Q: The target is a carrier domain-containing protein from Pseudomonas, with this sequence: MSNTDRLIKVFSTTVGRELNREELTGGNLISSLGLNSIDALQLLIQVETEFGFNIEDEELSIDLVDSLERLETFVAGKQPVRTA

The starting design is an 83-residue minibinder: PIEELVDRVIAAGRRLGVDTSAYSRDFIRSLVSVFLGPPGEATPELIRRNVTAFRKLFRGEGDDRLISAAEEVLLEYVAEQNN

Co-folded model of the target and the binder:
């Protein structure tokens, strides 16, 4: 599975229904998905679990849950190999 | 069982001087759920990290004493599971 497909799964789990890529395009996901503060934290925790890394204190930002592209970039930067 | 943990958080918060009636039960249930993390994966380290992340991301949401009460209750709960 691609990182994107795995992230869509994480969002779907958080919201409690299957989401498609089009619903997650364009940012402003907190507003468009109706996420409260607790949902946002749960999503970040599930990202950590899904990808097997810890998000450092200085990296914690609500902006990470607000954009699929932002999360994709973040996850890619956490992997030990930049291109694969 | 999450509802018993919610009741324990309310009681602990009241002992710390929190007006727990200012917070919905749904809010407190959601705090308990997110601090525990994924089912079956709760550890003291995970709970402390989730509380720290909440405080960092959402400063000013909820009374800090209520957040501390939730942490205390959940750490006790995990210790009970290991006995």

How does it sit on the target?

A: All structures and outcomes here are computed rather than measured, so a change in binding means a change in how a predicted interface is rated. On binder helix 2, F27, S30, L31 and V34 gather around target I38, with V34 also reaching target L41 and Q42. On helix 3, R49 forms a salt bridge with target E48, while N50, F54 and K56 meet target I45, L41 and D57, respectively. Binder L57 lies against target L60 and S61. In the following loop, F58 contacts target S37 and I62, and E61 hydrogen-bonds to that serine.

Q: If we make L57->K in the binder, do we lose affinity?

A: Yes, predicted affinity falls. The leucine on helix 3 rests against target L60 and S61, and with lysine the binder cannot be placed reliably. A charge is probably unwelcome beside that partly nonpolar surface.

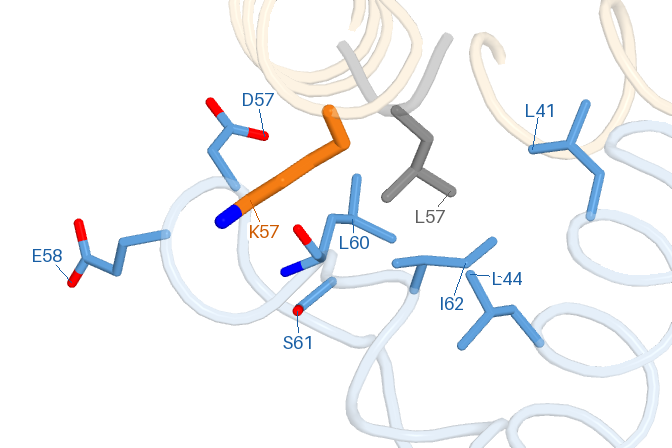
L57->K near target L60, S61 and I62, with the old side chain gray, the new one orange and target residues blue. The close-ups each come from a single predicted structure, whose polar contacts are dashed; the discussion ignores those that don't recur across predictions.

Q: How would you characterise the outcome of L57->Y?

A: Impaired binding is predicted, again without a dependable bound arrangement. Tyrosine is uncharged, so leucine's size and shape may matter too. The start remains the working design, the one each new variant builds on.

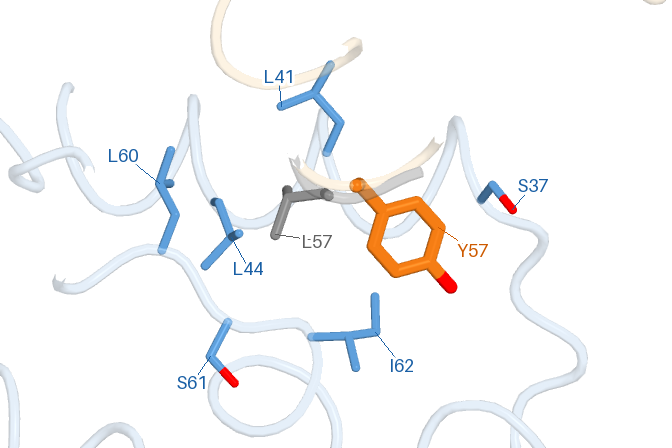
L57->Y laid onto the earlier design's pose, near target L41, L60 and S61.

Q: Would the N50->R + E61->G variant bind less well than the working design?

A: No, about as well in the prediction, and neither substitution is kept. Arginine on helix 3 contacts target I45 as asparagine does, while glycine gives up the loop's hydrogen bond to target S37. New contacts from binder F35 to target L41 and binder F54 to target S37 may compensate.

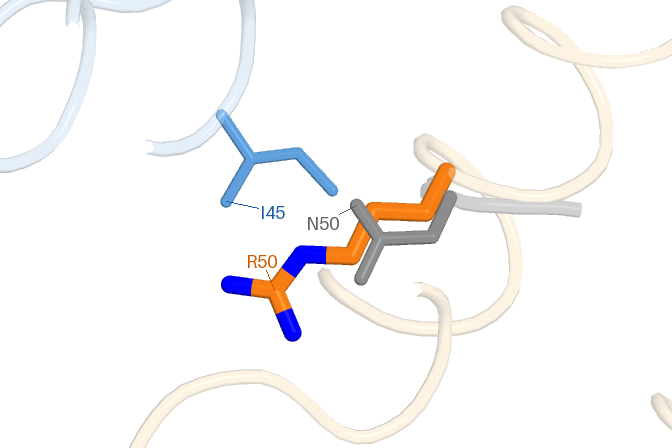
N50->R beside target I45.

Q: If F58->N were the only difference, would binding remain the same?

A: No, it is predicted to increase, and N58 enters the working design. Phenylalanine at this loop position leans on target S37 and I62, whereas asparagine only grazes S37. However, the backbone of binder L57 now hydrogen-bonds to that serine, binder F54 settles against it, and binder F35 reaches target L41. Removing the ring may let its neighbours seat better, although contacts from binder N50 to target I45 and binder L57 to target L60 fade.

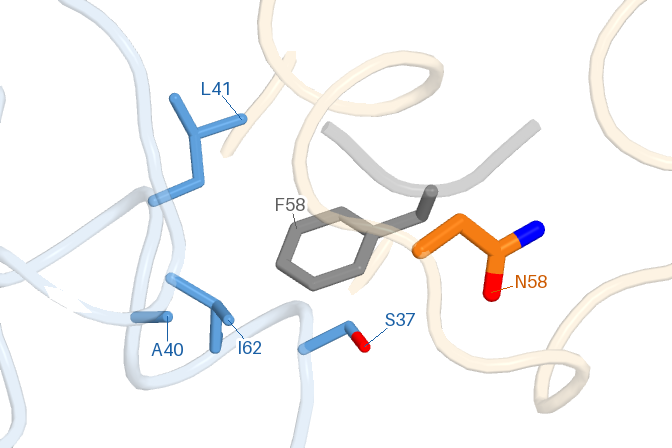
F58->N with target S37, A40, L41 and I62.

Q: Does L31->F + F54->Y cost us affinity?

A: Yes, modelled affinity drops. On helix 2, F31 only brushes target I38, which leucine contacts fully. On helix 3, F54 spans target S37, I38 and L41, but tyrosine retains just S37. Both substitutions reduce nonpolar contact, so either could be responsible.

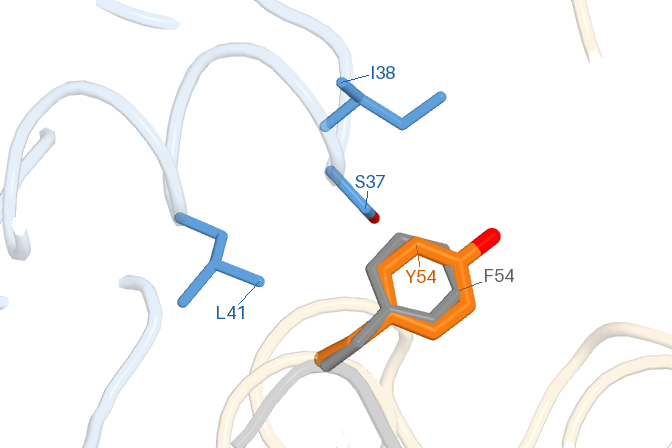
F54->Y with target S37, I38 and L41.

Q: What is the binding outcome of N50->Y + F54->N?

A: Weaker predicted binding. Within helix 3, Y50 makes fuller contact with target I45, but the short N54 hardly reaches target S37, I38 and L41. The backbone hydrogen bonds from binder L57 and R59 to target S37 also disappear. Lost reach at 54 is a plausible cause, though this pair does not isolate it.

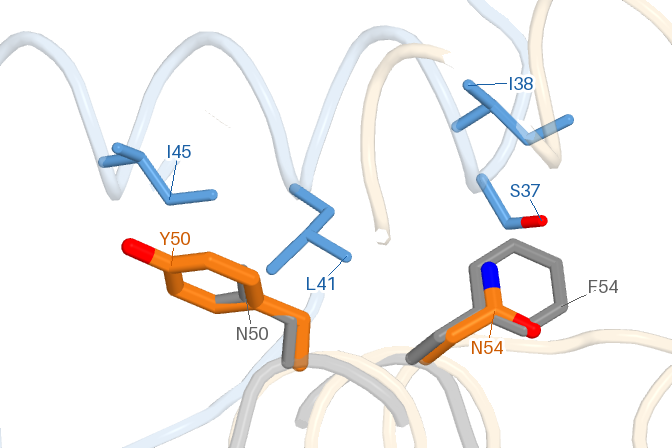
N50->Y + F54->N with target S37, I38, L41 and I45.

Q: Would F54->T bind less well than the working design?

A: Yes, it is expected to bind far less well, and no trustworthy pose emerges. Threonine is short and branches near the backbone, so it probably cannot cover target S37, I38 and L41 as the ring does.

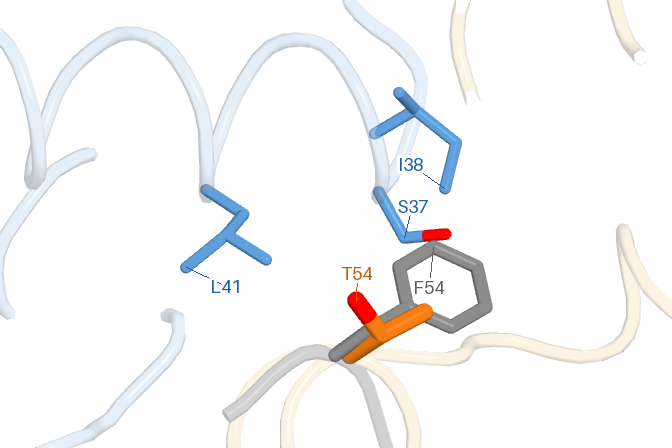
F54->T near target S37, I38 and L41.

Q: With L57->S as the only change, would binding stay the same?

A: No, computed binding decreases sharply. In the working design, L57 nestles among target A40, L41, L44, S61 and I62. With serine, the binder's placement is uncertain; a small polar group presumably leaves this largely hydrophobic hollow unfilled.

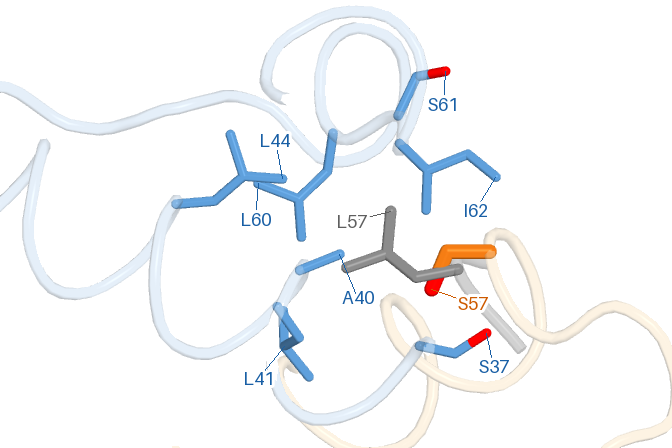
L57->S among target A40, L41, L44, S61 and I62.

Q: If we make V34->E + R59->Y, is affinity lost?

A: Yes, it is predicted to fall. On helix 2, glutamate keeps valine's contact with target Q42 but loses target I38 and L41. In the loop, Y59 preserves arginine's contacts and adds others, including hydrogen bonds to the target backbone at L35, N36 and S37, while binder L57 loses its bond to S37. The losses may outweigh the richer loop contacts.

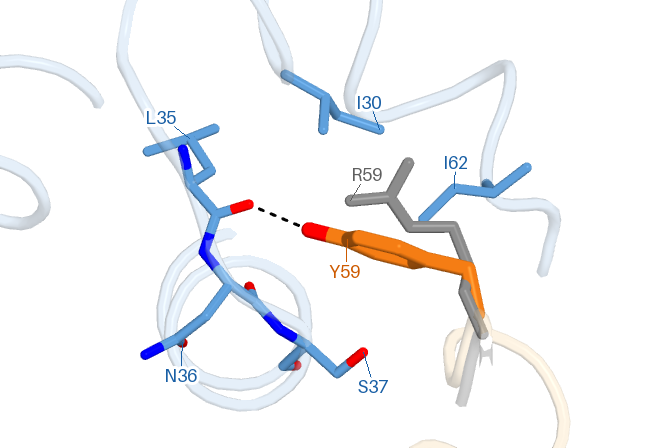
R59->Y with target I30, L35, N36, S37 and I62.

Q: How does V34->W + F54->S fare?

A: Predicted binding is greatly impaired. Both original residues cover target I38 and L41, and the variant has no reliable pose to inspect. Tryptophan may crowd helix 2 against the target, serine may leave a gap beside helix 3, or both.

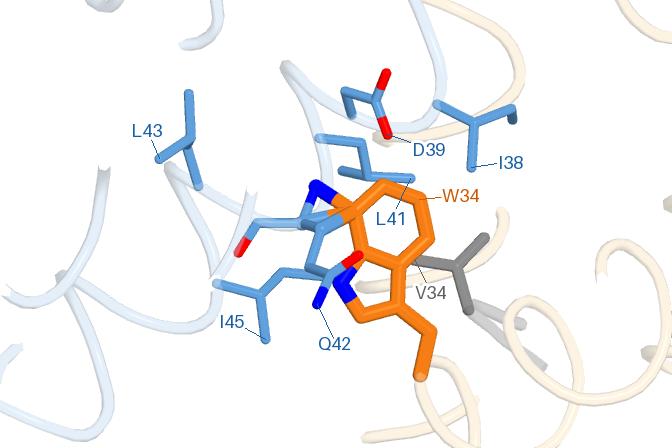
V34->W near target I38, L41, Q42 and I45.

Q: Would E61->Y bind less well than the working design?

A: Yes, less well by the prediction. The loop glutamate hydrogen-bonds to both the side chain and backbone of target S37. Tyrosine bonds to target N36 instead and lies along S37 and I38, while binder L57 and R59 lose their backbone bonds to S37. The added surface seems a poor exchange for that network.

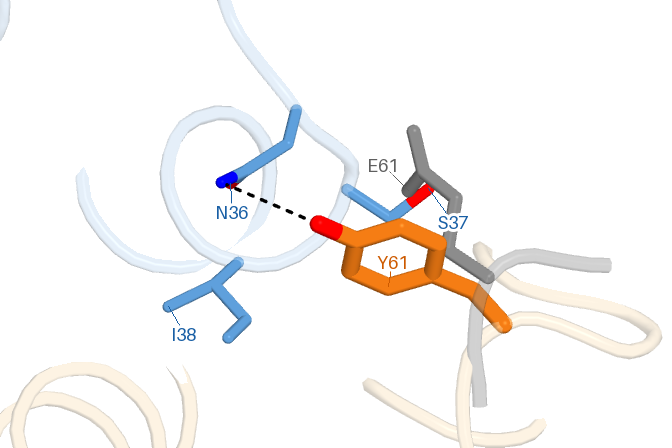
E61->Y with target N36, S37 and I38.

Q: If V34->N were the sole difference, would binding hold steady?

A: No, it is expected to decrease. Valine fits against target I38, L41 and Q42, whereas asparagine merely skims these and target I45. A polar amide is probably a poor partner for this mostly nonpolar helix face.

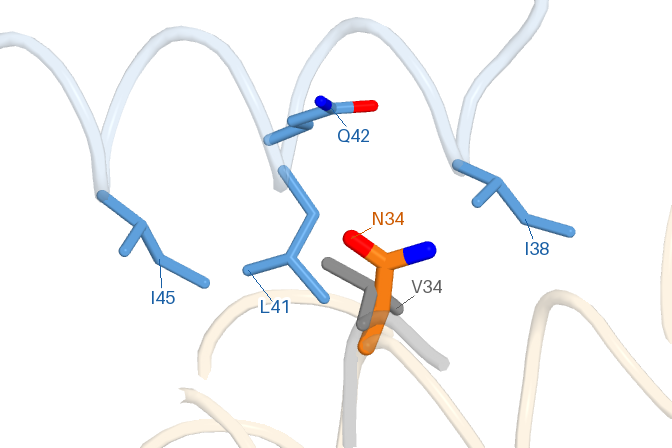
V34->N with target I38, L41, Q42 and I45.

Q: Do we lose affinity with A53->L?

A: Yes, computed affinity declines. Alanine on helix 3 scarcely reaches target L41 and L60, and leucine contacts both. But binder R59 loses its hold on target S37 and I62, and binder L57 leaves target S61, suggesting that the bulk displaces its neighbours.

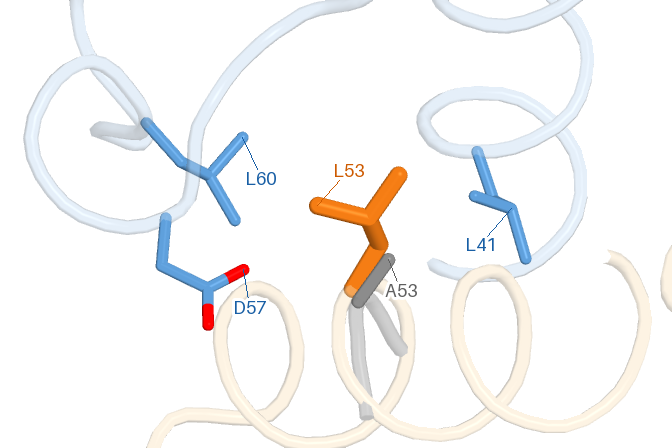
A53->L with target L41, D57 and L60.

Q: How would you describe the outcome of V34->E alone?

A: Reduced binding is predicted. Glutamate still meets target L41 and Q42 but loses I38, consistent with a preference for a compact nonpolar residue here. The working design still carries only F58->N.

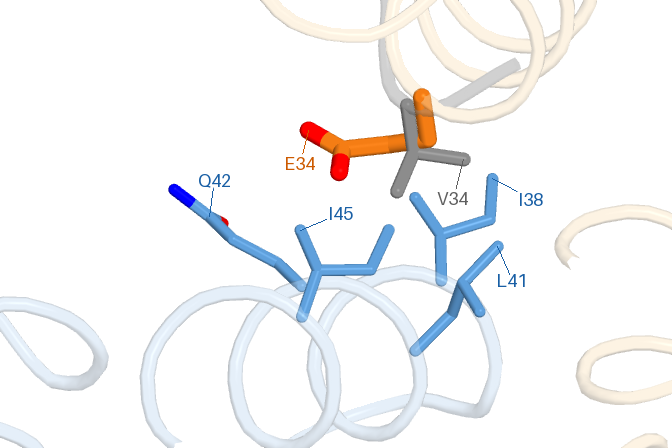
V34->E with target I38, L41, Q42 and I45.

Q: Would T52->R + F54->Q bind less well than that design?

A: No, it is predicted to bind better, and both helix 3 substitutions are carried forward. Threonine has only marginal contact with target D57, whereas arginine forms a salt bridge. Q54 maintains contact with target I38 and L41 and hydrogen-bonds to target S37, although binder L57 loses its backbone bond there and binder S30 and F35 lose contacts. Glutamine may offer reach that asparagine, threonine and serine lack, but the credit cannot be assigned to either substitution alone.

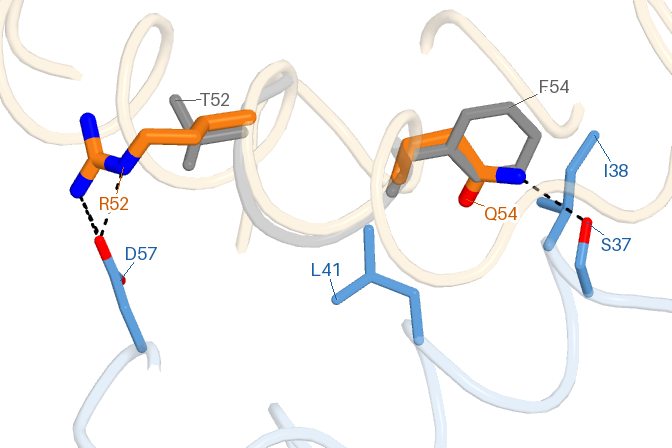
T52->R + F54->Q with target S37, I38, L41 and D57.

Q: If G62->I were the only difference from this working design, would binding remain the same?

A: No, modelled binding increases, and the substitution is kept. The loop glycine has no consistent partner, while isoleucine rests against target I38, plausibly burying more of that hydrophobic side chain. Binder Q54 also gains a hydrogen bond to the backbone of target S37.

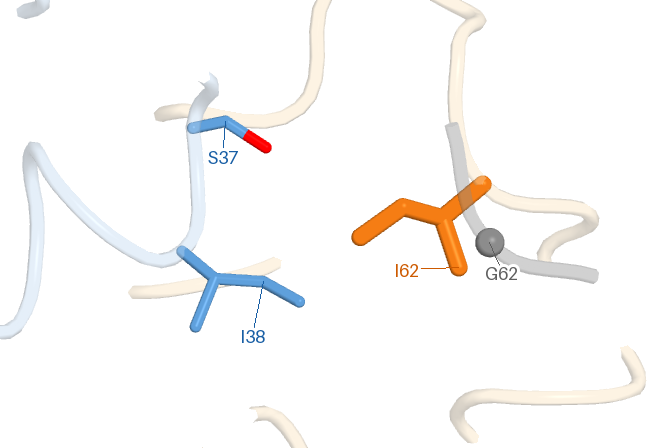
G62->I with target S37 and I38.

Q: If we make R49->V, do we lose affinity?

A: Yes, expected affinity falls. From helix 3, arginine forms a salt bridge with target E48 and a hydrogen bond to the backbone of target I55. Valine's side chain can make neither and finds no lasting contact.

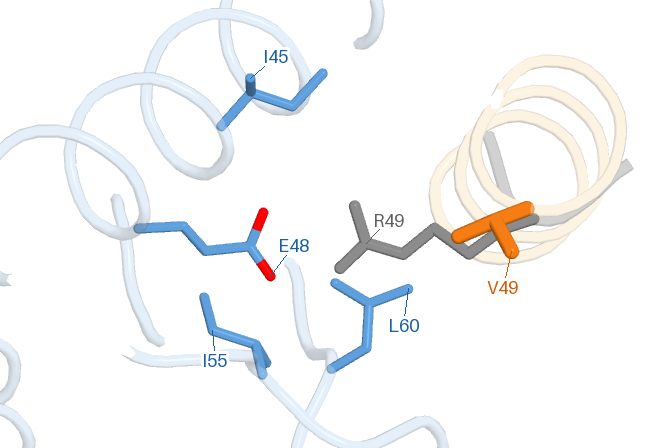
R49->V with target I45, E48, I55 and L60.

Q: What is the outcome of F27->D + K56->L?

A: Predicted binding is essentially unchanged, and the pair is not adopted. On helix 2, aspartate only grazes target N36 and I38, where phenylalanine sits against I38. On helix 3, leucine retains lysine's contact with target D57 but not L60. Binder R52 adds contact with target D57, while binder Q54 loses its bond to the target S37 backbone. The contacts do not clearly explain why these losses are tolerated.

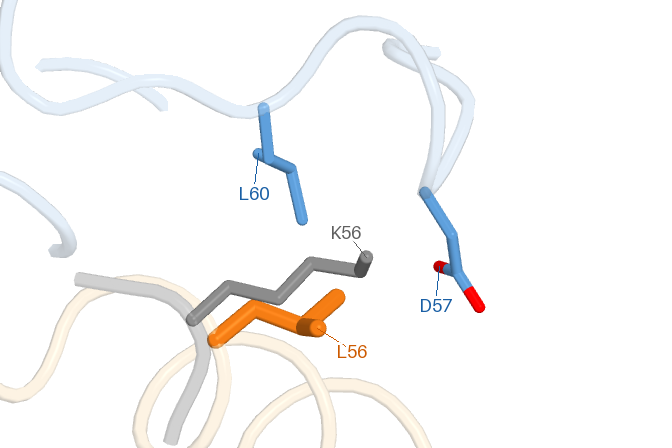
K56->L with target D57 and L60.

Q: Which design comes out best overall?

A: The one carrying T52->R + F54->Q + F58->N + G62->I, which has a confidently modelled interface and is predicted to bind far better than the start. Its sequence is: PIEELVDRVIAAGRRLGVDTSAYSRDFIRSLVSVFLGPPGEATPELIRRNVRAQRKLNRGEIDDRLISAAEEVLLEYVAEQNN

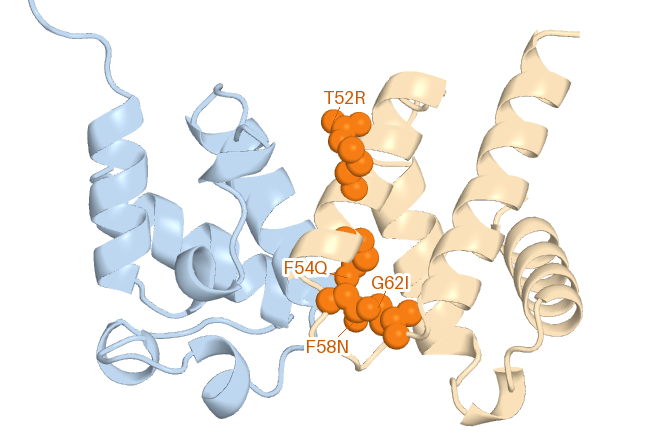
The whole final complex, with the target pale blue, the binder pale orange and side chains that differ from the start as orange spheres.

Q: What does this target want from a binder?

A: The predictions favor well-fitted nonpolar residues around target I38 and L41: leucine at binder 57, valine at 34 and isoleucine at 62. They also favor hydrogen bonds to target S37, supplied by binder E61 and Q54, and arginines at binder 49 and 52 facing target E48 and D57. Position 54 appears to need enough reach to cover target I38 and L41, with Q54 and R52 supported only as a pair. Asparagine is preferred over phenylalanine at binder 58, and alanine over leucine at 53.

In the binder, the predictions argue against lysine, tyrosine or serine at 57, polar residues at 34, short side chains at 54, valine at 49 and tyrosine at 61. Extra contact seems not to pay when it comes at the expense of the hydrogen bonds around target S37.